The target is the DNA mismatch repair protein MutT from Phyllobacterium, or possibly one domain of it: MDQIPLSATVDGVSAVCIRDGAFLLVERGREPSKGWLAFPGGRREEDETPQDAAIRELYEETGIVATGVSYLTTVTFDYSTPEFPSPKPFRLAVFLAHDPTGEAVAADDAAAVHWLRVDEMAAFDVTESVLEVAYDLASSFES

The starting binder is a nanobody of 113 residues: DVQLQASGGGSVQAGGSLRLSCVASQNISIFYGLGWYRQVPGSQRERVALITDEKIIYAGSVEGRFTISRDNAKNSIYLQMNNLKPEDSAVYYCRAVGRRSYWGQGTQVTVSS

Predicted structure:
């Protein structure tokens, strides 16, 4: 896992789960972007590798079990709250889930789950990072 | 980069019609979704119409009065707005969805009673 940002601690992780060309998205139950669709994910726990966090968050939010993950990219977006109105970068490590099994059911902080192909995402409020990652993955599979 | 240029706004009396146009700098057939949104000051931008390869979706408040269409040869997206009402007054934006969302600059529609 030498591709994971080491000393620059990522703020969160997410797991990309693909089944039959569709991406597993969860409806966010918390700010930022409450109500928007994103990949399952969250913050790391102490002493947890980013990979283990991605696997854990996928399971906790959806019930999907992955045997491992591969690092895809790190996305950055601005994060702010009323208490801290100055935007600060939030760095999210994005992983591809391997051998995902189980039936996805919304749990933990997720309000709902969706399986969407890239061409279906325009009809939903989907975060820009999700659009970019899903688009790039779908394009690479077609070549 | 994709640039979208919206036009066709203006002032019209209630019951009138307008046709909005949006010209893209790239071939619009590459986008997953093409749409029109509108915004009044102090409100969030709301979807008015969306066209995809699979379906067309309208906001309930405009269904039956507005028609979205596209012309791939002209790289253009249209919104035909009939039987306009004062509550249709807003800035209208076109959107193309591909690797990210691309937005046009707004065009003002004003409907007087």
């Amino acid at each position: 896992m030498d591709q994971i940002p080491l000393s620059a601690t990522v703020d969160g992780v997410s797991a990309v789960c693909i089944r039959d060309g569709a991406f597993l998205l969860v409806e966010r139950g918390r700010e930022p972007s409450k109500g928007w669709l994103a990949f399952p994910g969250g913050r790391r726990e102490e002493d947890e590798t980013p990979q283990d966090a991605a696997i854990r968050e996928l399971y906790e939010e959806t019930g999907i079990v992955a045997t491992g993950v591969s690092y895809l990219t790190t996305v950055t977006f601005d994060y702010s709250t009323p208490e801290f109105p100055s935007p600060k970068p939030f760095r999210l490590a994005v992983f591809l889930a391997h051998d995902p099994t189980g039936e996805a059911v919304a749990a933990d902080d997720a309000a709902a789950v969706h399986w969407l192909r890239v061409d279906e995402m325009a009809a939903f409020d989907v975060t820009e990072s999700v659009l970019e990652v899903a688009y790039d993955l779908a394009s690479s599979f077609e070549s | 980069d994709v640039q979208l240029q919206a036009s066709g706004g203006g002032s019209v009396q209630a019951g009138g019609s307008l046709r909005l146009s949006c010209v893209a700098s790239q071939n619009i057939s590459i986008f997953y979704g093409l749409g029109w949104y509108r915004q009044v000051p102090g409100s969030q931008r709301e979807r008015v119409a969306l066209i995809t390869d699979e379906k067309i979706i309208y906001a309930g408040s405009v269904e039956g009065r507005f028609t979205i269409s596209r012309d791939n040869a002209k790289n253009s997206i249209y919104l035909q707005m009939n039987n306009l009402k004062p509550e249709d007054s807003a800035v209208y934006y076109c959107r193309a969805v591909g690797r990210r969302s691309y937005w046009g600059q707004g065009t003002q529609v004003t409907v007087s009673s």

The site is mainly helical, taking in target residues Val118, Asp119, Ala122, Ala123, Glu128, Leu131, Glu132, Tyr135 and Asp136, with a loop from Phe124 to Thr127 and Trp36 on a nearby strand. Numbering is sequential along each chain and follows no antibody scheme. All structures and binding effects here are model predictions, and none is an experimental finding.

At the outset, the binder's CDR1 places Tyr32 against target Val118, Asp119 and Tyr135. Framework Arg47 and CDR2 Leu50 meet target Ala123. CDR3 supplies Val97, which rests on target Ala122 and Leu131, followed by the polar run of Arg99, Arg100 and Ser101. Each mutant is compared with the template, meaning the best design so far.

The first mutant combines I57Q in CDR2 with S101R in CDR3, and is predicted to bind far more avidly than the template. Binder residue 57 only grazes target Ala123, before and after. Ser101 hydrogen-bonds to target Glu128, whereas the longer Arg101 forms a salt bridge with it, hydrogen-bonds to the backbone of Phe124 and Val126, and lies against Trp36, Val126 and Leu131. Elsewhere, binder Arg95 gains a hydrogen bond to the backbone of target Ala122, and binder Glu54 pairs with target Arg117 while approaching the like-charged Asp119. This mutant alone cannot divide the credit between the substitutions. Both are carried forward in the new template.

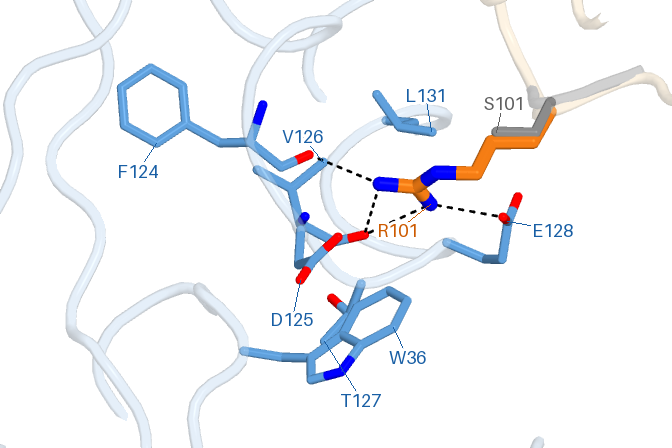
S101R beside target Trp36, Phe124 to Glu128 and Leu131, with the old side chain gray, the new one orange and target residues blue. These views use one predicted model apiece and draw its polar contacts as dashes; the text goes by what most predictions agree on, which may be fewer bonds.

For Y32R, in CDR1, the interface is predicted to bind much worse. Arginine still touches target Val118 and Asp119 and adds a salt bridge to Glu142, but it gives up the tyrosine's contact with Tyr135. We can infer that an aromatic ring is worth more here than an extra charge pair. The template keeps Tyr32.

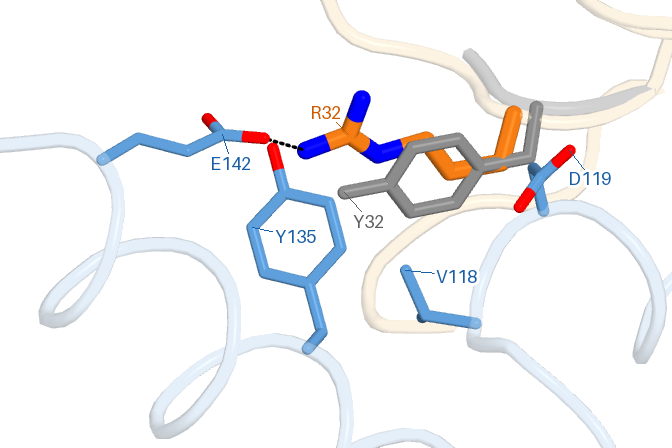
Y32R with target Val118, Asp119, Tyr135 and Glu142.

With R99Q, the binder's predicted hold is much weaker. Arg99 lies along target Glu132, Tyr135 and Asp136, forms a salt bridge with Asp136, and makes a backbone-to-backbone hydrogen bond with Glu132. Glutamine is shorter and neutral, so it cannot supply that salt bridge. The mutant cannot be placed reliably on the target, which leaves its own contacts unknown.

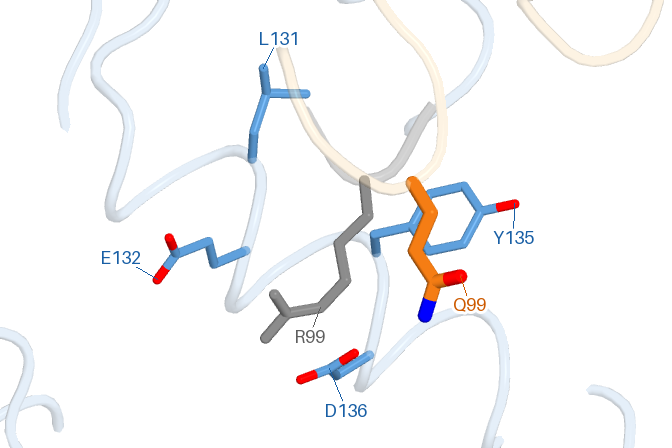
R99Q with target Leu131, Glu132, Tyr135 and Asp136.

The double mutant Y32R and R99T is expected to bind far less avidly than the template. It replaces both the ring at 32 and the arginine at 99, each of which leans on target Tyr135, and no dependable binding geometry emerges. Since Y32R is already costly alone, we cannot tell what threonine adds to the loss.

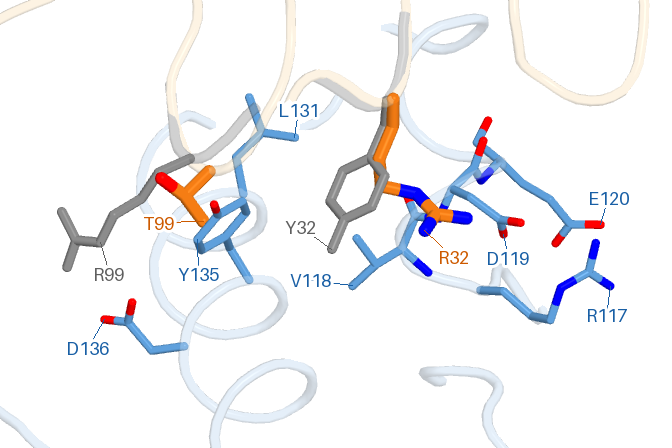
Y32R and R99T, laid onto the template's pose, near target Val118, Asp119, Tyr135 and Asp136.

For R101S, which restores the original serine but keeps Gln57, the interface is predicted to bind much worse. Serine lacks the charge to pair with target Glu128 and the length to span the Phe124 and Val126 backbone, and the binder's position becomes uncertain. This reversion isolates residue 101, and suggests that arginine accounts for much of the first mutant's gain.

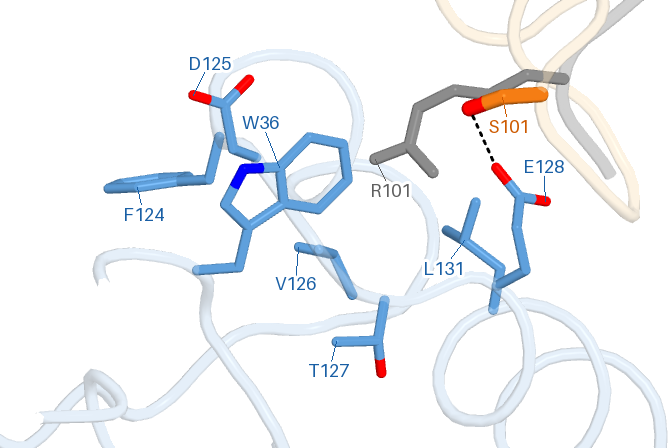
R101S with target Trp36, Phe124 to Glu128 and Leu131.

In the R99M mutant, the modelled hold on the target is far weaker. Methionine is long and flexible enough that it might imitate arginine's stem along target Tyr135, but it offers Asp136 no charge. With no trustworthy arrangement for the complex, we can only infer that a nonpolar stem is not enough.

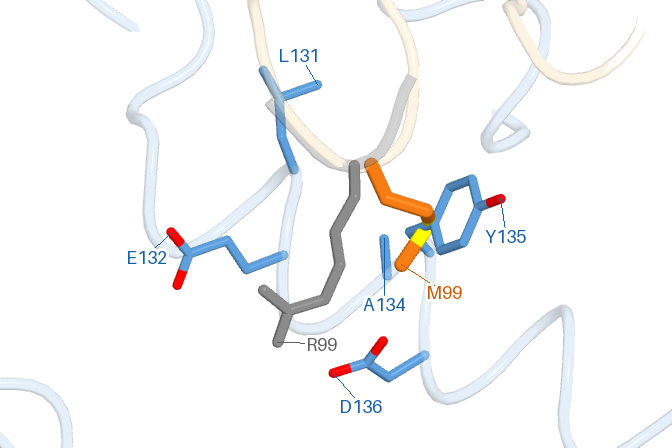
R99M, laid onto the template's pose, with target Leu131, Glu132, Ala134, Tyr135 and Asp136.

The mutant carrying Y32S and R100F is predicted to bind much less avidly than the template. Serine is too small to cover the patch of target Val118, Asp119 and Tyr135 as Tyr32 does, and phenylalanine cannot replace Arg100's salt bridge to target Glu132. The docking is unresolved, and either substitution, or both, could be responsible.

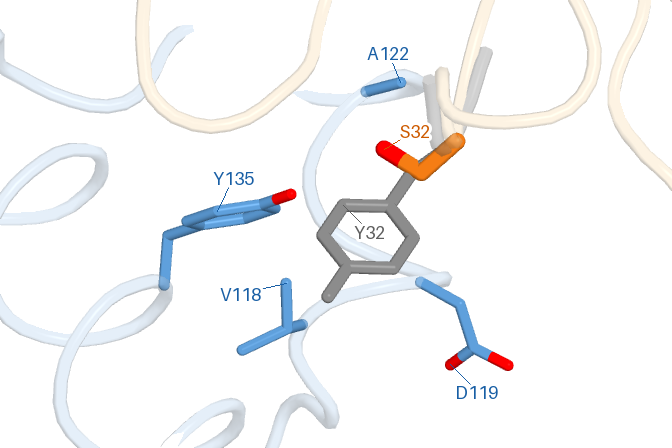
Y32S with target Val118, Asp119, Ala122 and Tyr135.

For Q57F together with G98F, the interface is expected to bind far worse. Both positions go from glancing contact to real packing, Phe57 on target Ala123 and Phe98 on target Tyr135. However, binder Glu54 loses its salt bridge to target Arg117, binder Arg99 packs less against target Asp136, and binder Asp53 comes near the like-charged target Asp119. The rings may shift the binder at the expense of its electrostatic fit, though we cannot single out either one.

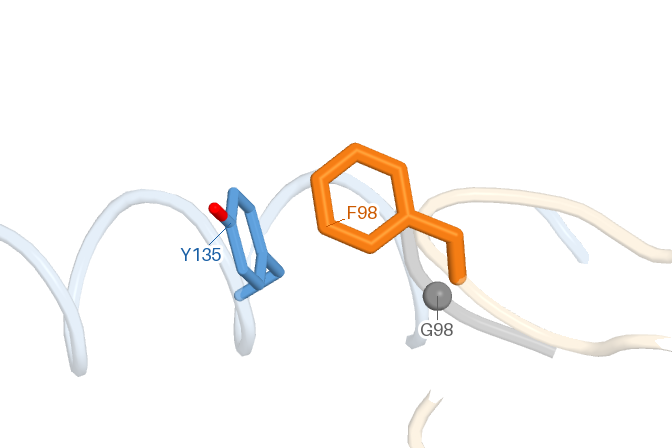
G98F with target Tyr135.

With R99H, the computed hold is much weaker. Histidine has less reach than arginine and is mostly uncharged at neutral pH, making it a poor stand-in opposite target Asp136. The prediction settles on no clear placement, so that explanation remains an inference.

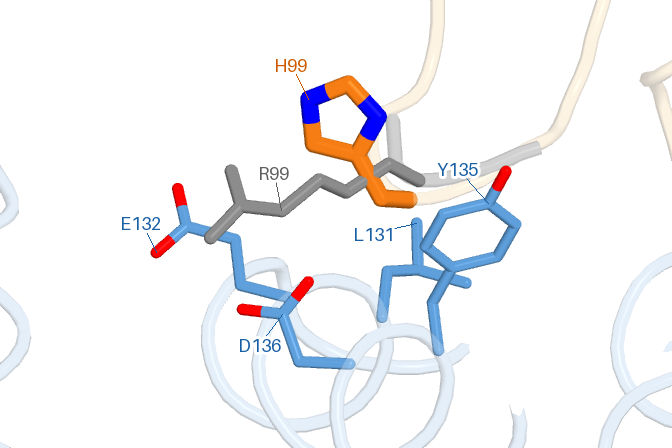
R99H with target Leu131, Glu132, Tyr135 and Asp136.

The V97A and R99Q mutant is expected to bind far less avidly than the template, and its orientation on the target is in doubt. Alanine trims the side chain that rests on target Ala122 and Leu131, while glutamine removes the charge facing Asp136. R99Q alone gives a large loss, so this pair says little about Val97.

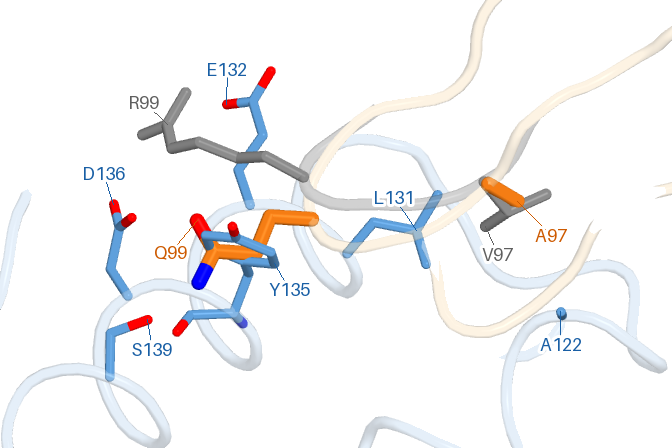
V97A and R99Q, laid onto the template's pose, near target Ala122, Leu131, Glu132, Tyr135 and Asp136.

For R100N, the interface is predicted to bind much worse. Arg100 contributes a salt bridge to target Glu132, which the short, neutral asparagine cannot make, and the mutant finds no convincing fit. Because this substitution stands alone, it argues that Arg100 matters in this template, probably through its charge and reach.

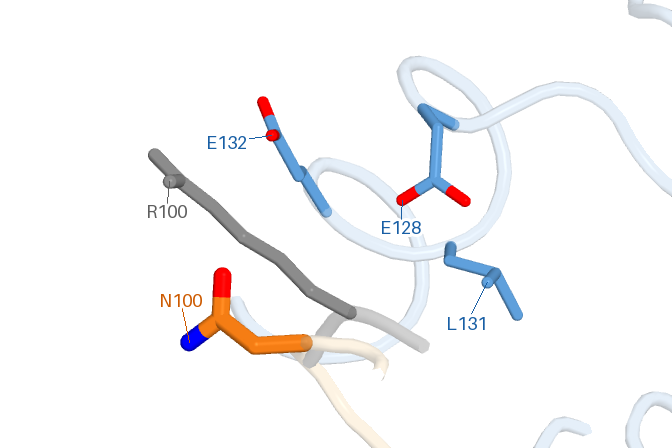
R100N, laid onto the template's pose, with target Glu128, Leu131 and Glu132.

In the G33T mutant, the predicted hold is far weaker. Gly33, in CDR1, only brushes target Ala122, and the threonine version cannot be positioned with any assurance. So slight a contact does not explain the result. A branched side chain may lack room, or the loop may need a backbone shape that glycine allows.

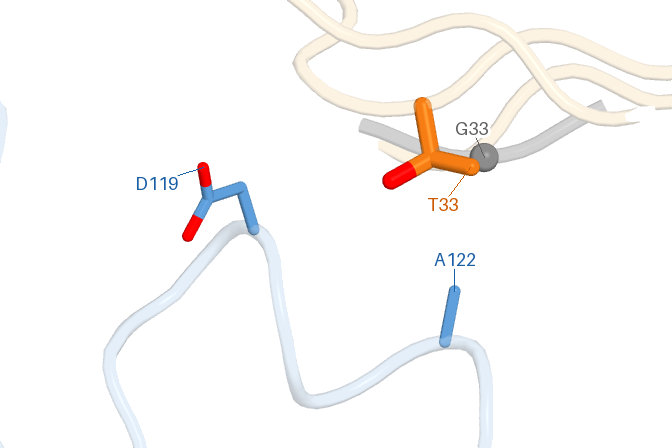
G33T with target Asp119 and Ala122.

The G98L mutant is predicted to bind more avidly than the template. Gly98 in CDR3 scarcely reaches target Leu131 and Tyr135, whereas leucine settles against the Tyr135 ring. Binder Arg99 loses its backbone hydrogen bond to target Glu132 and its packing on Asp136, but keeps the salt bridge. The added hydrophobic contact appears to outweigh these losses. Phe98 also reaches Tyr135, so contact there does not guarantee a gain, although that mutant carries Q57F as well. Leu98 joins the template.

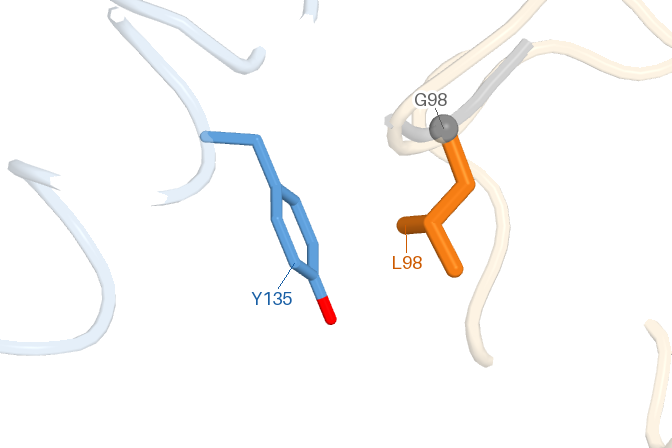
G98L with target Tyr135.

For R99L, made on this new template, the interface is expected to bind much worse. Arg99 still lies against target Glu132 and Tyr135 and pairs with Asp136. Leucine offers only nonpolar surface, and the complex has no well-defined geometry. As with the other replacements at 99, the missing positive charge is the likeliest cause.

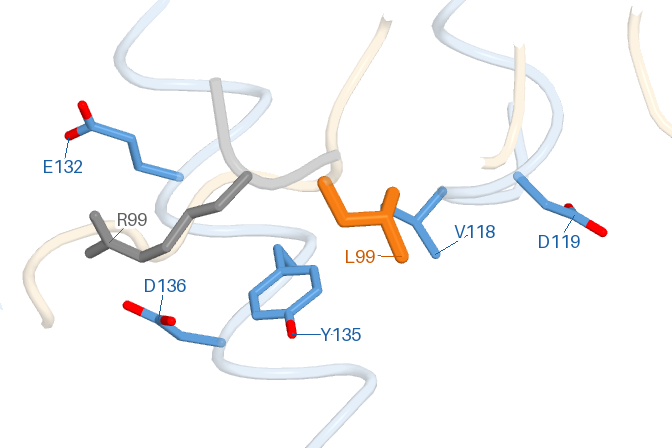
R99L, laid onto the template's pose, near target Glu132, Tyr135 and Asp136.

With Y32R and L98F together, the modelled hold is far weaker. Both original side chains touch target Tyr135, and the new contacts are unknown because the binder cannot be docked credibly. Y32R is unfavorable by itself on the earlier template, so this result does not establish that phenylalanine is at fault.

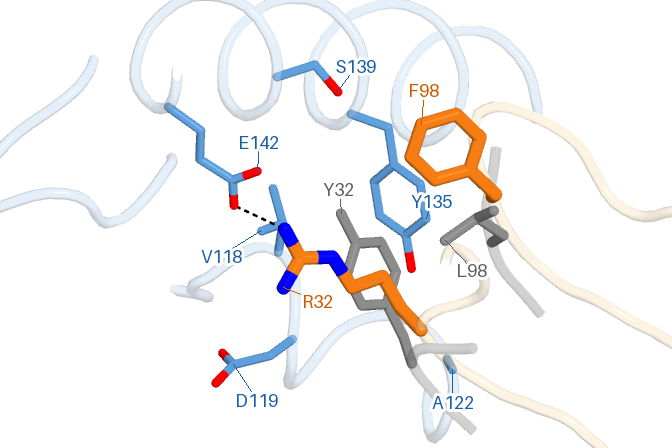
Y32R and L98F near target Val118, Asp119, Tyr135 and Glu142.

The best design overall carries I57Q, G98L and S101R. It is predicted to bind far better than the starting nanobody, with a confidently modelled interface.

Its sequence is: DVQLQASGGGSVQAGGSLRLSCVASQNISIFYGLGWYRQVPGSQRERVALITDEKIQYAGSVEGRFTISRDNAKNSIYLQMNNLKPEDSAVYYCRAVLRRRYWGQGTQVTVSS

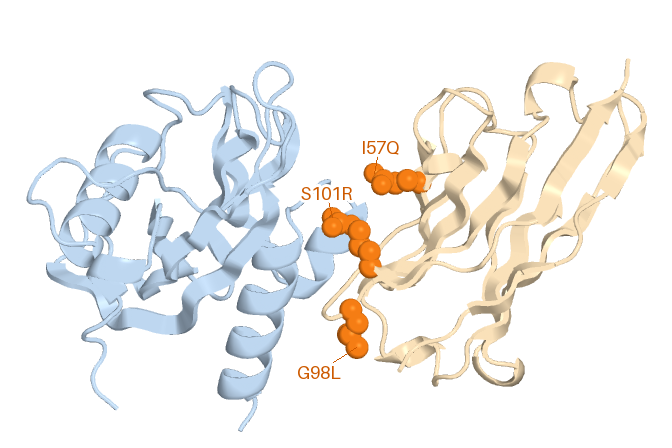
The final complex, with the target pale blue, the binder pale orange and the side chains that differ from the start as orange spheres.

For this target, the predictions favor long, positively charged side chains facing the acidic helix, supported by hydrophobic packing. Binder Arg99 pairs with target Asp136, and binder Arg101 pairs with Glu128 while bonding to the Phe124 and Val126 backbone. Arg100 is also worth keeping, although its salt bridge to target Glu132 is not seen in the final model.

Around target Tyr135, the preferred binder residues are an aromatic tyrosine at 32 and leucine at 98. Binder Val97, Leu50, Arg47 and Arg95 complete the interface around target Ala122, Ala123 and Leu131, but none is tested alone, and Gln57 has no demonstrated benefit. The predictions disfavor neutral replacements for the arginines at 99 to 101, arginine at 32, threonine in place of Gly33, and phenylalanines at 57 and 98 together.